# Designing a minibinder for a Knr4/Smi1-like protein

The target is a Knr4/Smi1-like domain-containing protein from Bacteroidales.

Target sequence: MIEALKNIGFIVTERLERKDLSSDLQNRYSELPADYQEFLQRFQTITNESDNVWFNSIEDFNGESDSGFRWNEFELMGLEALADDKESCDMIRLFWDSHIPILMSVKDGYQYLCIDLSPENYGKIYYGVEPEFEDSAEFVCDSFNHLLEMLSSNEKNDILTNFK

Starting binder: MEKTKIVILYNKKTGKIAKVKVEYYGEDPRHRHKFTFNDDGLDDERSEKIFKELVVRLKRIGVL

Folding the sequences together gives this model.
């Protein structure tokens, strides 16, 4: 796994000591897939060479990183923009309540990969891009581990090109 | 050196914004941003929501 990530071009820092997600994060995303939880405990930071593609770390989720780009920045942008439109804000919160953003890209516009936590799609990976991040989420693959395999693959994927 | 390029094409005949292109090139690679919006196929309500979201992005990178 670590060598596969490095071969793609990611800069990887391993986690030395176990770290818990904050209580707020655990309450919002109470049943994360086991493969993703193992990943979060194994690695502290993972970024591409240009530092415009990165996996959200436990530190990012907890608000403890130096990054000015918050783990939920896309949600917060929408809520601020549409603050006077309760229906729109409810829809934005509903989407992000069931979609934890795991891999971020600003390489060519603001883009994300997330894990869908809804019962119907549990563990599936979805892609979104600005504008209207929540309206056009597109299915990518069935699990976080499958996503890692696809990122390591030589096969071209138009979506995943922006996440390396 | 920080650079921001904003191109807005406005159609006086329709009264609508035809294109918005935003490129931000700051020292922080995570705040480099490229966005192109074209008004093809969007209704007025959807265009207004997208524009509000773009204004927030510009505020977050310090342009506004």
């Amino acid at each position: 796994m670590i060598e596969a990530l490095k071969n793609i071009g990611f800069i990887v820092t391993e986690r030395l000591e176990r770290k818990d997600l904050s209580s707020d994060l655990q309450n919002r995303y109470s049943e994360l897939p086991a493969d993703y939880q193992e990943f979060l405990q194994r690695f502290q930071t993972i970024t591409n060479e240009s530092d415009n593609v990165w996996f959200n770390s436990i530190e990012d989720f907890n608000g403890e990183s130096d990054s000015g780009f918050r783990w939920n920045e896309f949600e917060l942008m929408g809520l601020e923009a549409l603050a006077d439109d309760k229906e729109s804000c409810d829809m934005i919160r509903l989407f992000w309540d069931s979609h934890i953003p795991i891999l971020m890209s600003v390489k060519d516009g603001y883009q994300y990969l997330c894990i869908d936590l809804s019962p119907e799609n549990y563990g599936k990976i979805y892609y979104g891009v600005e504008p209207e991040f929540e309206d056009s989420a597109e299915f990518v693959c069935d699990s976080f581990n499958h996503l890692l395999e696809m990122l390591s693959s030589n096969e071209k994927n138009d979506i995943l090109t922006n996440f390396k | 050196m920080e650079k921001t390029k904003i191109v807005i094409l406005y159609n006086k005949k329709t009264g609508k914004i035809a294109k918005v292109k935003v490129e931000y090139y700051g020292e922080d690679p995570r705040h480099r941003h490229k966005f192109t919006f074209n008004d093809d196929g969007l209704d007025d309500e959807r265009s207004e929501k997208i524009f509000k979201e773009l204004v927030v992005r510009l505020k977050r990178i310090g342009v506004l």

None of these binders has been made or tested; every structure and outcome is a computed prediction.

## The loop and the strands

In the first trial, R30->H with K52->T is predicted to yield a far looser binder. In the starting design, the binder's loop residue R30 lies against target W54 and forms a salt bridge with target D51, while K52, on the binder's helix, rests on target A81. Histidine is shorter than arginine and mostly neutral, so it may fail to hold the aspartate. The variant cannot be placed reliably on the target, however, and either change could be responsible.

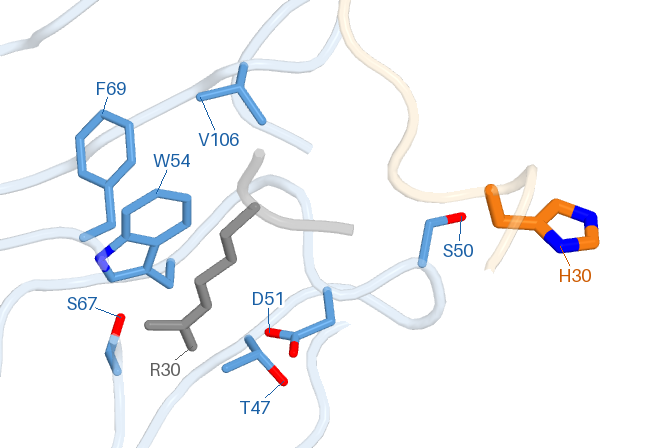
R30->H, with the variant laid onto the earlier pose, showing the old side chain in gray, the new one in orange and target residues including D51 and W54 in blue. Only one of the repeated predictions is pictured each time, with dashes for its possible hydrogen bonds; the text counts only contacts that most of the models share.

Next, H31->S keeps predicted binding about steady. The binder's H31 sits against target G68 and F69, whereas serine only grazes target Y110. The ring's contacts appear dispensable, but the starting design remains the running best.

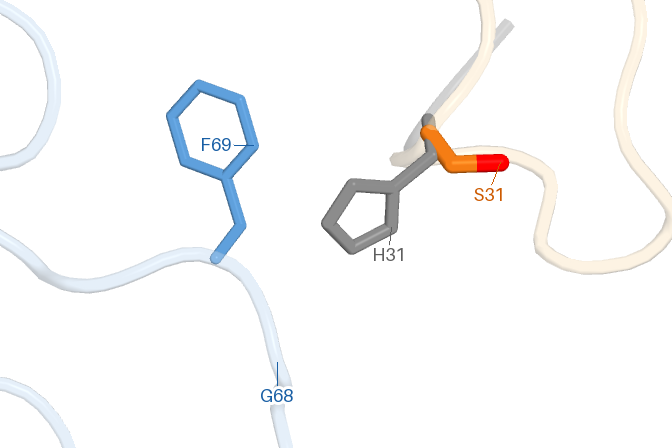
H31->S beside target G68 and F69.

In the variant with K21->E and F37->Y, the modelled interaction is strengthened. Neither strand position has a steady target contact beforehand. Afterward, E21 still has none and Y37 just brushes target P131, so the contacts do little to explain the gain. Both changes carry forward.

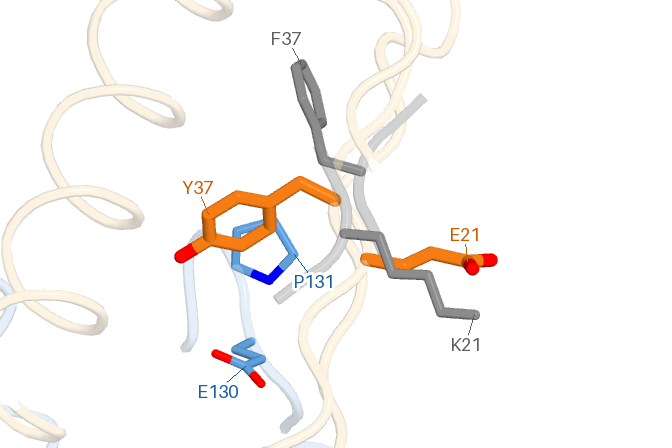
F37->Y and K21->E, with target E130 and P131.

Applied to this new running best, K34->R with V56->M is expected to yield a looser binder. Arginine finds a salt bridge with target D108, but the backbone hydrogen bond from binder position 34 to target G109 disappears. On the helix, methionine meets the same target residues as valine: M77, E80 and A81. The cost could lie in the lost backbone bond or in the added bulk.

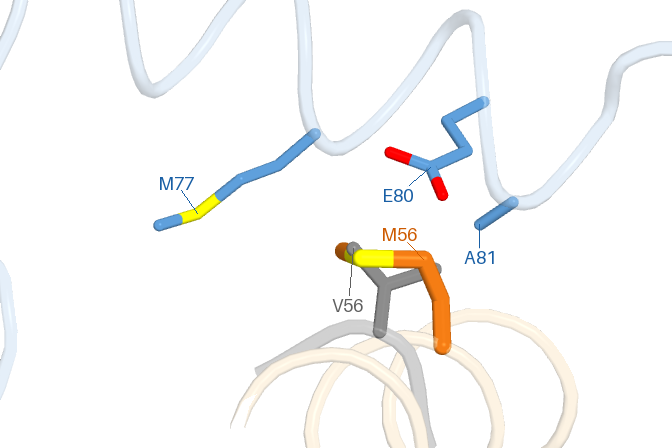
V56->M against target M77, E80 and A81.

The pairing of R30->L and K52->E sharply lowers predicted binding, leaving no dependable model of the complex. In the running best, binder R30 pairs with target D51, and binder K52 with target D84. Leucine cannot form a salt bridge, and glutamate would bring a negative charge toward an aspartate, so both changes plausibly hurt.

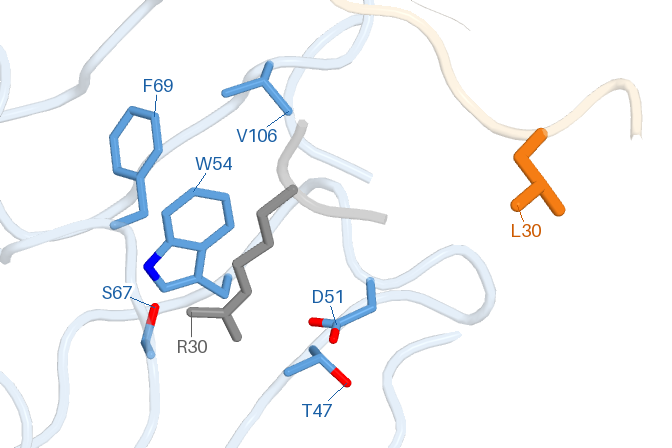
R30->L, with the variant laid onto the earlier pose, near target D51, W54 and S67.

## Along the helix

In the R60->I variant, the computed interaction is weakened. Isoleucine keeps the contact with target M77 and removes a positive charge near target R70, but gives up salt bridges with target E73 and E80. The binder's backbone bond to target G109 goes too. Pairing with the glutamates seems to outweigh the nearby repulsion.

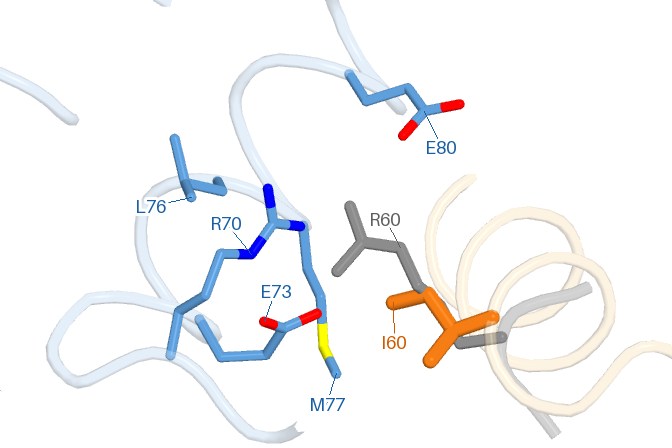
R60->I among target R70, E73, M77 and E80.

E53->R, applied to the running best, is predicted to yield a tighter binder. The glutamate lies against target A81 and hydrogen-bonds to the backbone of target E132. Arginine stays against A81, bonds to the backbone of target P131 and adds a salt bridge with target E134. A positive side chain probably suits this glutamate-rich target loop better than a negative one does. The change is kept.

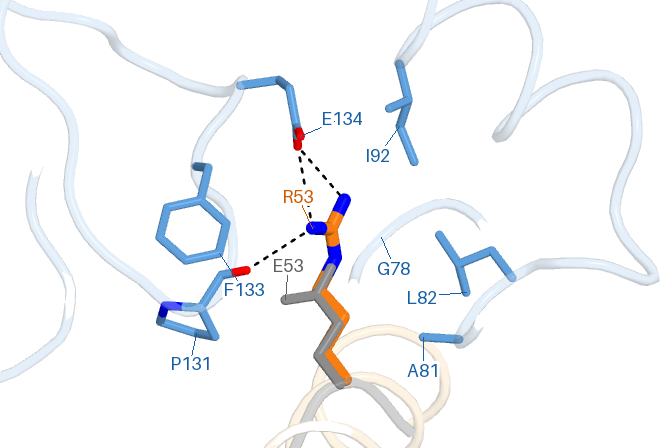
E53->R with target A81, P131 and E134.

Together, E21->K and R53->V lower predicted binding. Valine nestles against target A81, E130 and P131, but cannot reproduce arginine's hydrogen bond or its salt bridge with target E134. That is a likely cost, although restoring K21, which has no steady target contact, also undoes part of an earlier favorable pair.

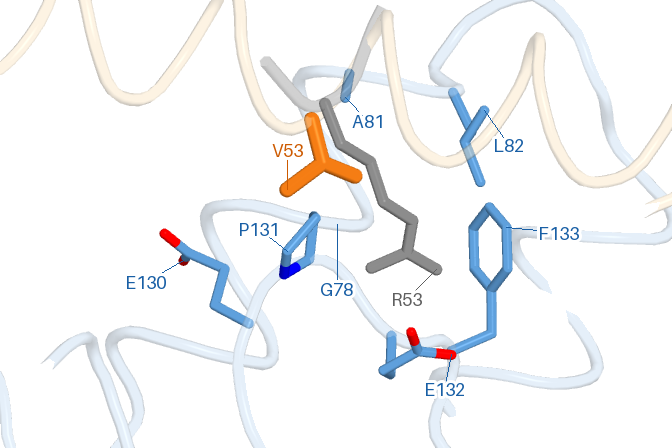
R53->V near target A81, E130 and P131.

## Where the loop meets the third strand

With R30->Y and V56->W, the modelled interaction is greatly weakened. Tyrosine settles against target W54, F69 and V106, giving up the salt bridge with target D51 and the hydrogen bond to target S67. Tryptophan reaches the same partners as valine, while binder K52 and R53 lose touch with target A81, which suggests crowding.

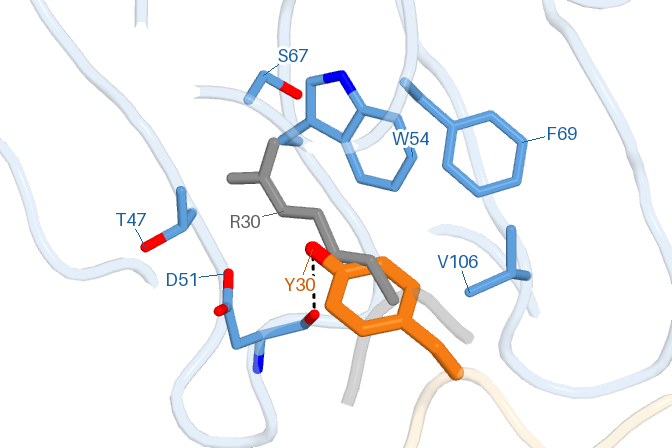
R30->Y among target D51, W54, F69 and V106.

R32->I with K52->H is expected to yield a binder roughly equivalent to the running best. The binder's R32 only skims target V106, whereas isoleucine fits against target V106, G109 and Y110. Histidine keeps target A81 but loses target L82 and the salt bridge with target D84. A gain and a loss may cancel, or neither may matter much. The pair is not kept.

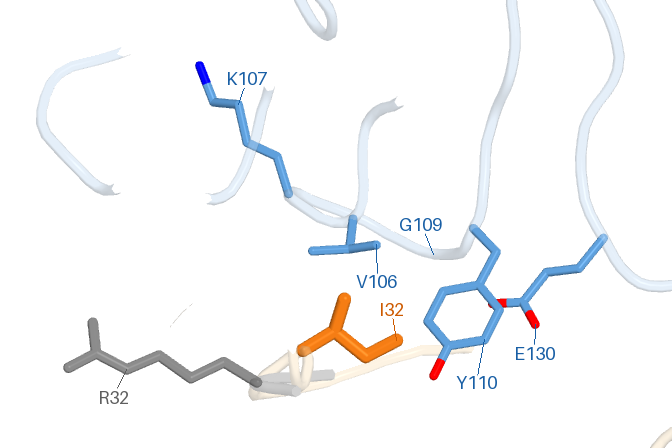
R32->I beside target V106, G109 and Y110.

Here H33->N raises predicted binding. Histidine, on the binder's third strand, leans on target Y110 and hydrogen-bonds to it. Asparagine instead contacts target V106 and K107 and bonds to their backbone, a job that suits a small amide. Hydrogen bonds also appear from binder R30 to the backbone of target D51 and from binder Y37 to target E130, suggesting that the whole region sits better. This becomes the running best.

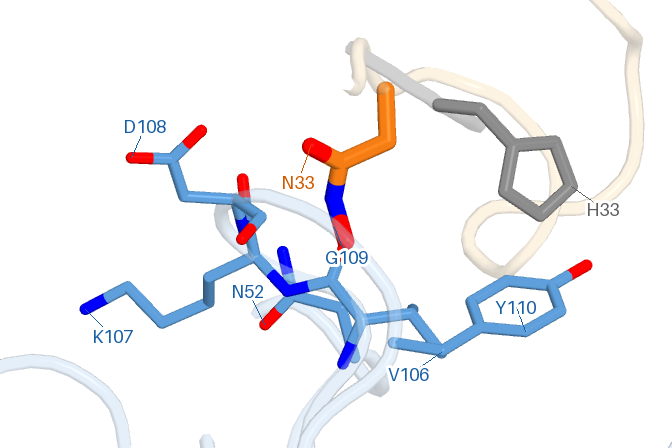
H33->N with target V106, K107 and Y110.

In the variant carrying R30->W and N33->Q, the computed interaction is much weaker. Neither new residue keeps a steady hold on the target, so the links to target D51, S67, V106 and K107 vanish, along with binder K34's backbone bond to target G109. The bulky ring, the longer amide or both may dislodge this stretch.

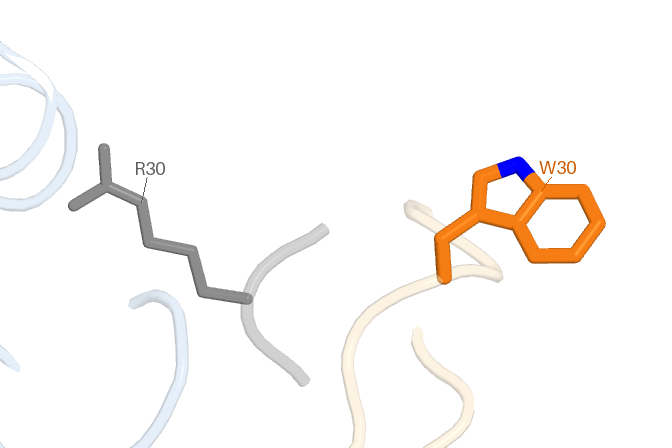
R30->W, with the old binder laid onto the new pose and no target residue close enough to draw.

## Around the helix and its neighbors

Applying P29->R and R60->H is predicted to yield a looser binder. Position 29 trades proline's contact with target D51 for a hydrogen bond to the backbone of target E49. Histidine touches target F69 and M77 and hydrogen-bonds to target E73 and Y110, but the salt bridge with E73 is gone. Losing that charge, or proline's stiffening of the loop, may outweigh the new contacts.

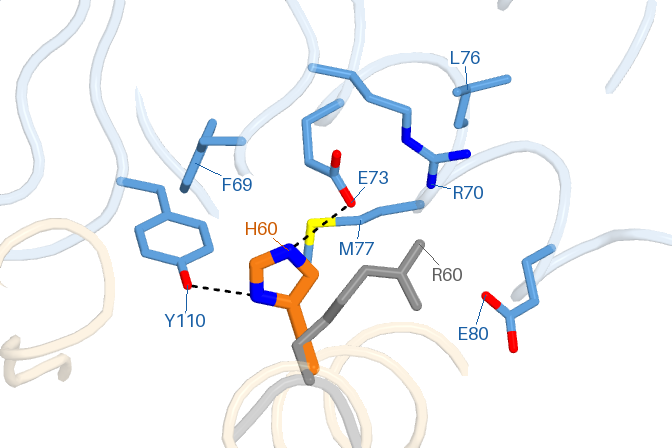
R60->H among target F69, E73, M77 and Y110.

Here D39->I and F51->L raise predicted binding. Neither position, one in a binder loop and the other on the helix, contacts the target steadily before or after. Binder K49 gains a salt bridge with target D85, while binder N33 loses contact with target V106. The benefit may be indirect, and the contacts do not settle its cause. Both changes carry forward.

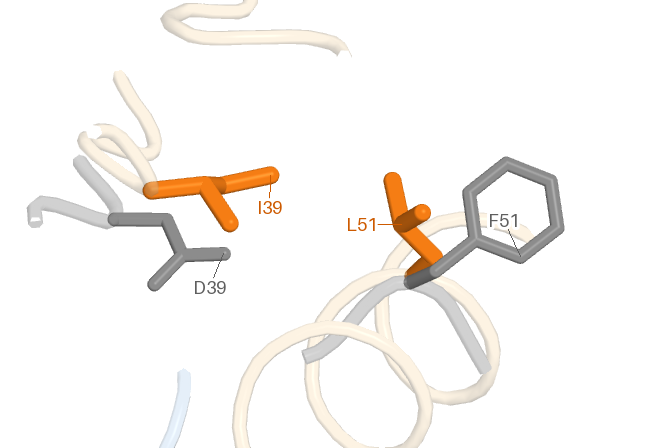
D39->I and F51->L, with no target residue close enough to draw.

In the P29->K and I50->T variant, the modelled interaction is weakened. Proline rests on target D51, whereas lysine makes only glancing contact there. On the helix, isoleucine covers target P131 and E132, but the smaller, more polar threonine reaches only P131. Poorer packing at either site could explain the result.

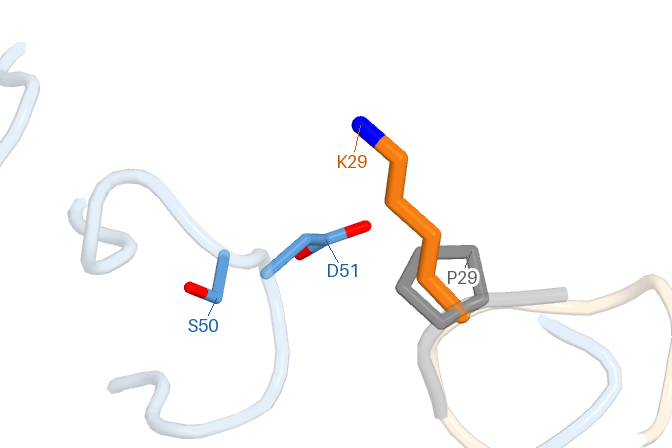
P29->K beside target S50 and D51.

F35->H with K49->Q is expected to yield a far looser binder. Histidine keeps phenylalanine's contact with target E130, adds a bond to its backbone and touches target G109. Glutamine stays against target L82 but loses lysine's salt bridge with target D85 and hydrogen bond to target S88. Those losses may contribute, though the D85 bridge comes and goes in other trials, and replacing a hydrophobic ring on the strand could matter as well.

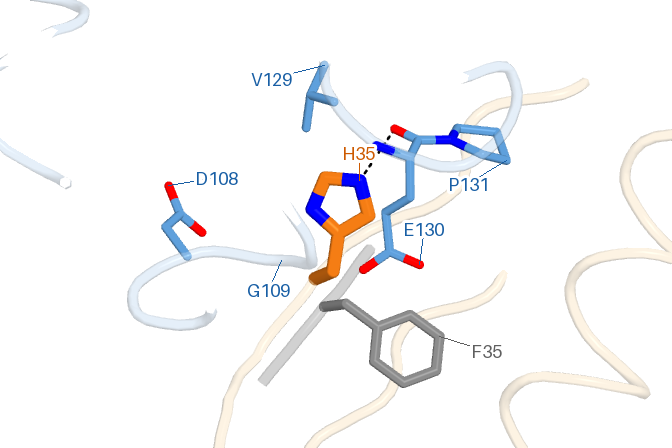
F35->H near target G109, E130 and P131.

On its own, R46->W lowers predicted binding. Arginine lies along target E132 and forms a salt bridge with it, while tryptophan rests on target F133 instead. Binder I50 also loses contact with E132, and binder R53 loses its bond to the backbone of target P131. Aromatic contact seems a poor substitute for charge pairing here.

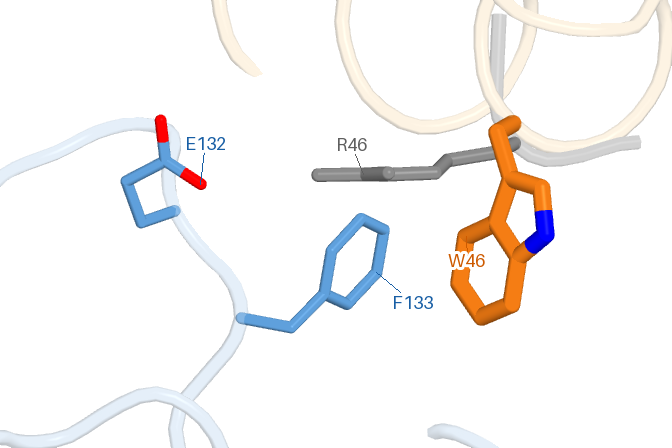
R46->W with target E132 and F133.

In the variant with K34->Y and R46->N, the computed interaction is weakened. Tyrosine preserves the backbone bond to target G109, but the short, neutral asparagine has no steady target contact. As with tryptophan at position 46, the missing salt bridge with target E132 is a likely cause, although this trial does not isolate it.

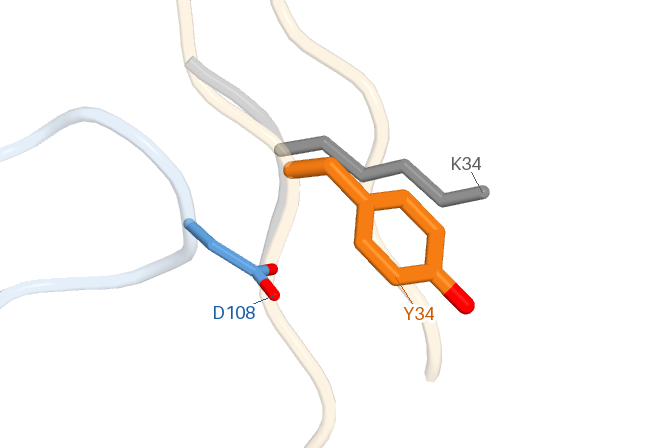
K34->Y beside target D108.

## The whole interface

The best design overall carries K21->E, H33->N, F37->Y, D39->I, F51->L and E53->R. It is predicted to bind far better than the starting design, and its interface is modelled with confidence.

Final binder: MEKTKIVILYNKKTGKIAKVEVEYYGEDPRHRNKFTYNIDGLDDERSEKILKRLVVRLKRIGVL

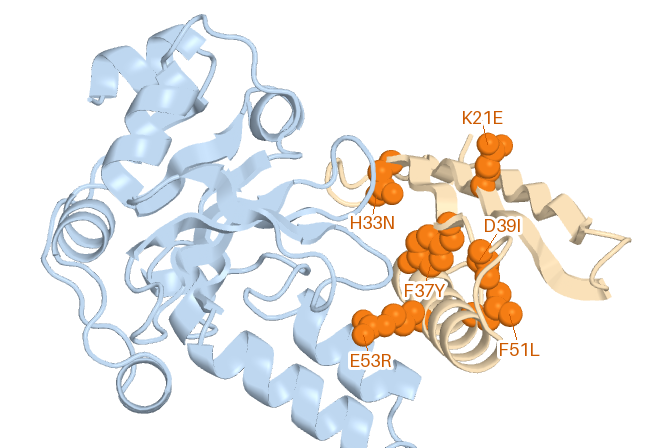
The final complex, with the target in pale blue, the binder in pale orange and the side chains that differ from the start as orange spheres.

Above all, the predictions favor long, positive side chains facing this target's acidic residues. On the binder's helix, R46, R53 and R57 pair with target E132, E134 and E130, respectively, while K49 meets target D85 and R60 meets target E73 and E80. Single changes support arginine at positions 46, 53 and 60. In the binder's loop, R30 holds target D51, W54 and S67. Every variant that replaces it is predicted to bind far more weakly, though each also carries a second change.

Between these charges, the models favor modest nonpolar residues on the binder: P29 against target D51, I50 against target P131 and E132, and V56 against target M77, E80 and A81. On the third strand, they favor a backbone bond from position 34 to target G109, with aromatic F35 and Y37 beside target E130. Asparagine is preferred to histidine at binder position 33, although its contacts do not persist in the final model.

The predictions argue against trading the binder's salt bridges for hydrophobic or aromatic contact and, more tentatively, against enlarging V56 or replacing P29. For this target, a side chain that touches more of the surface is not necessarily favored over one that supplies the matching charge.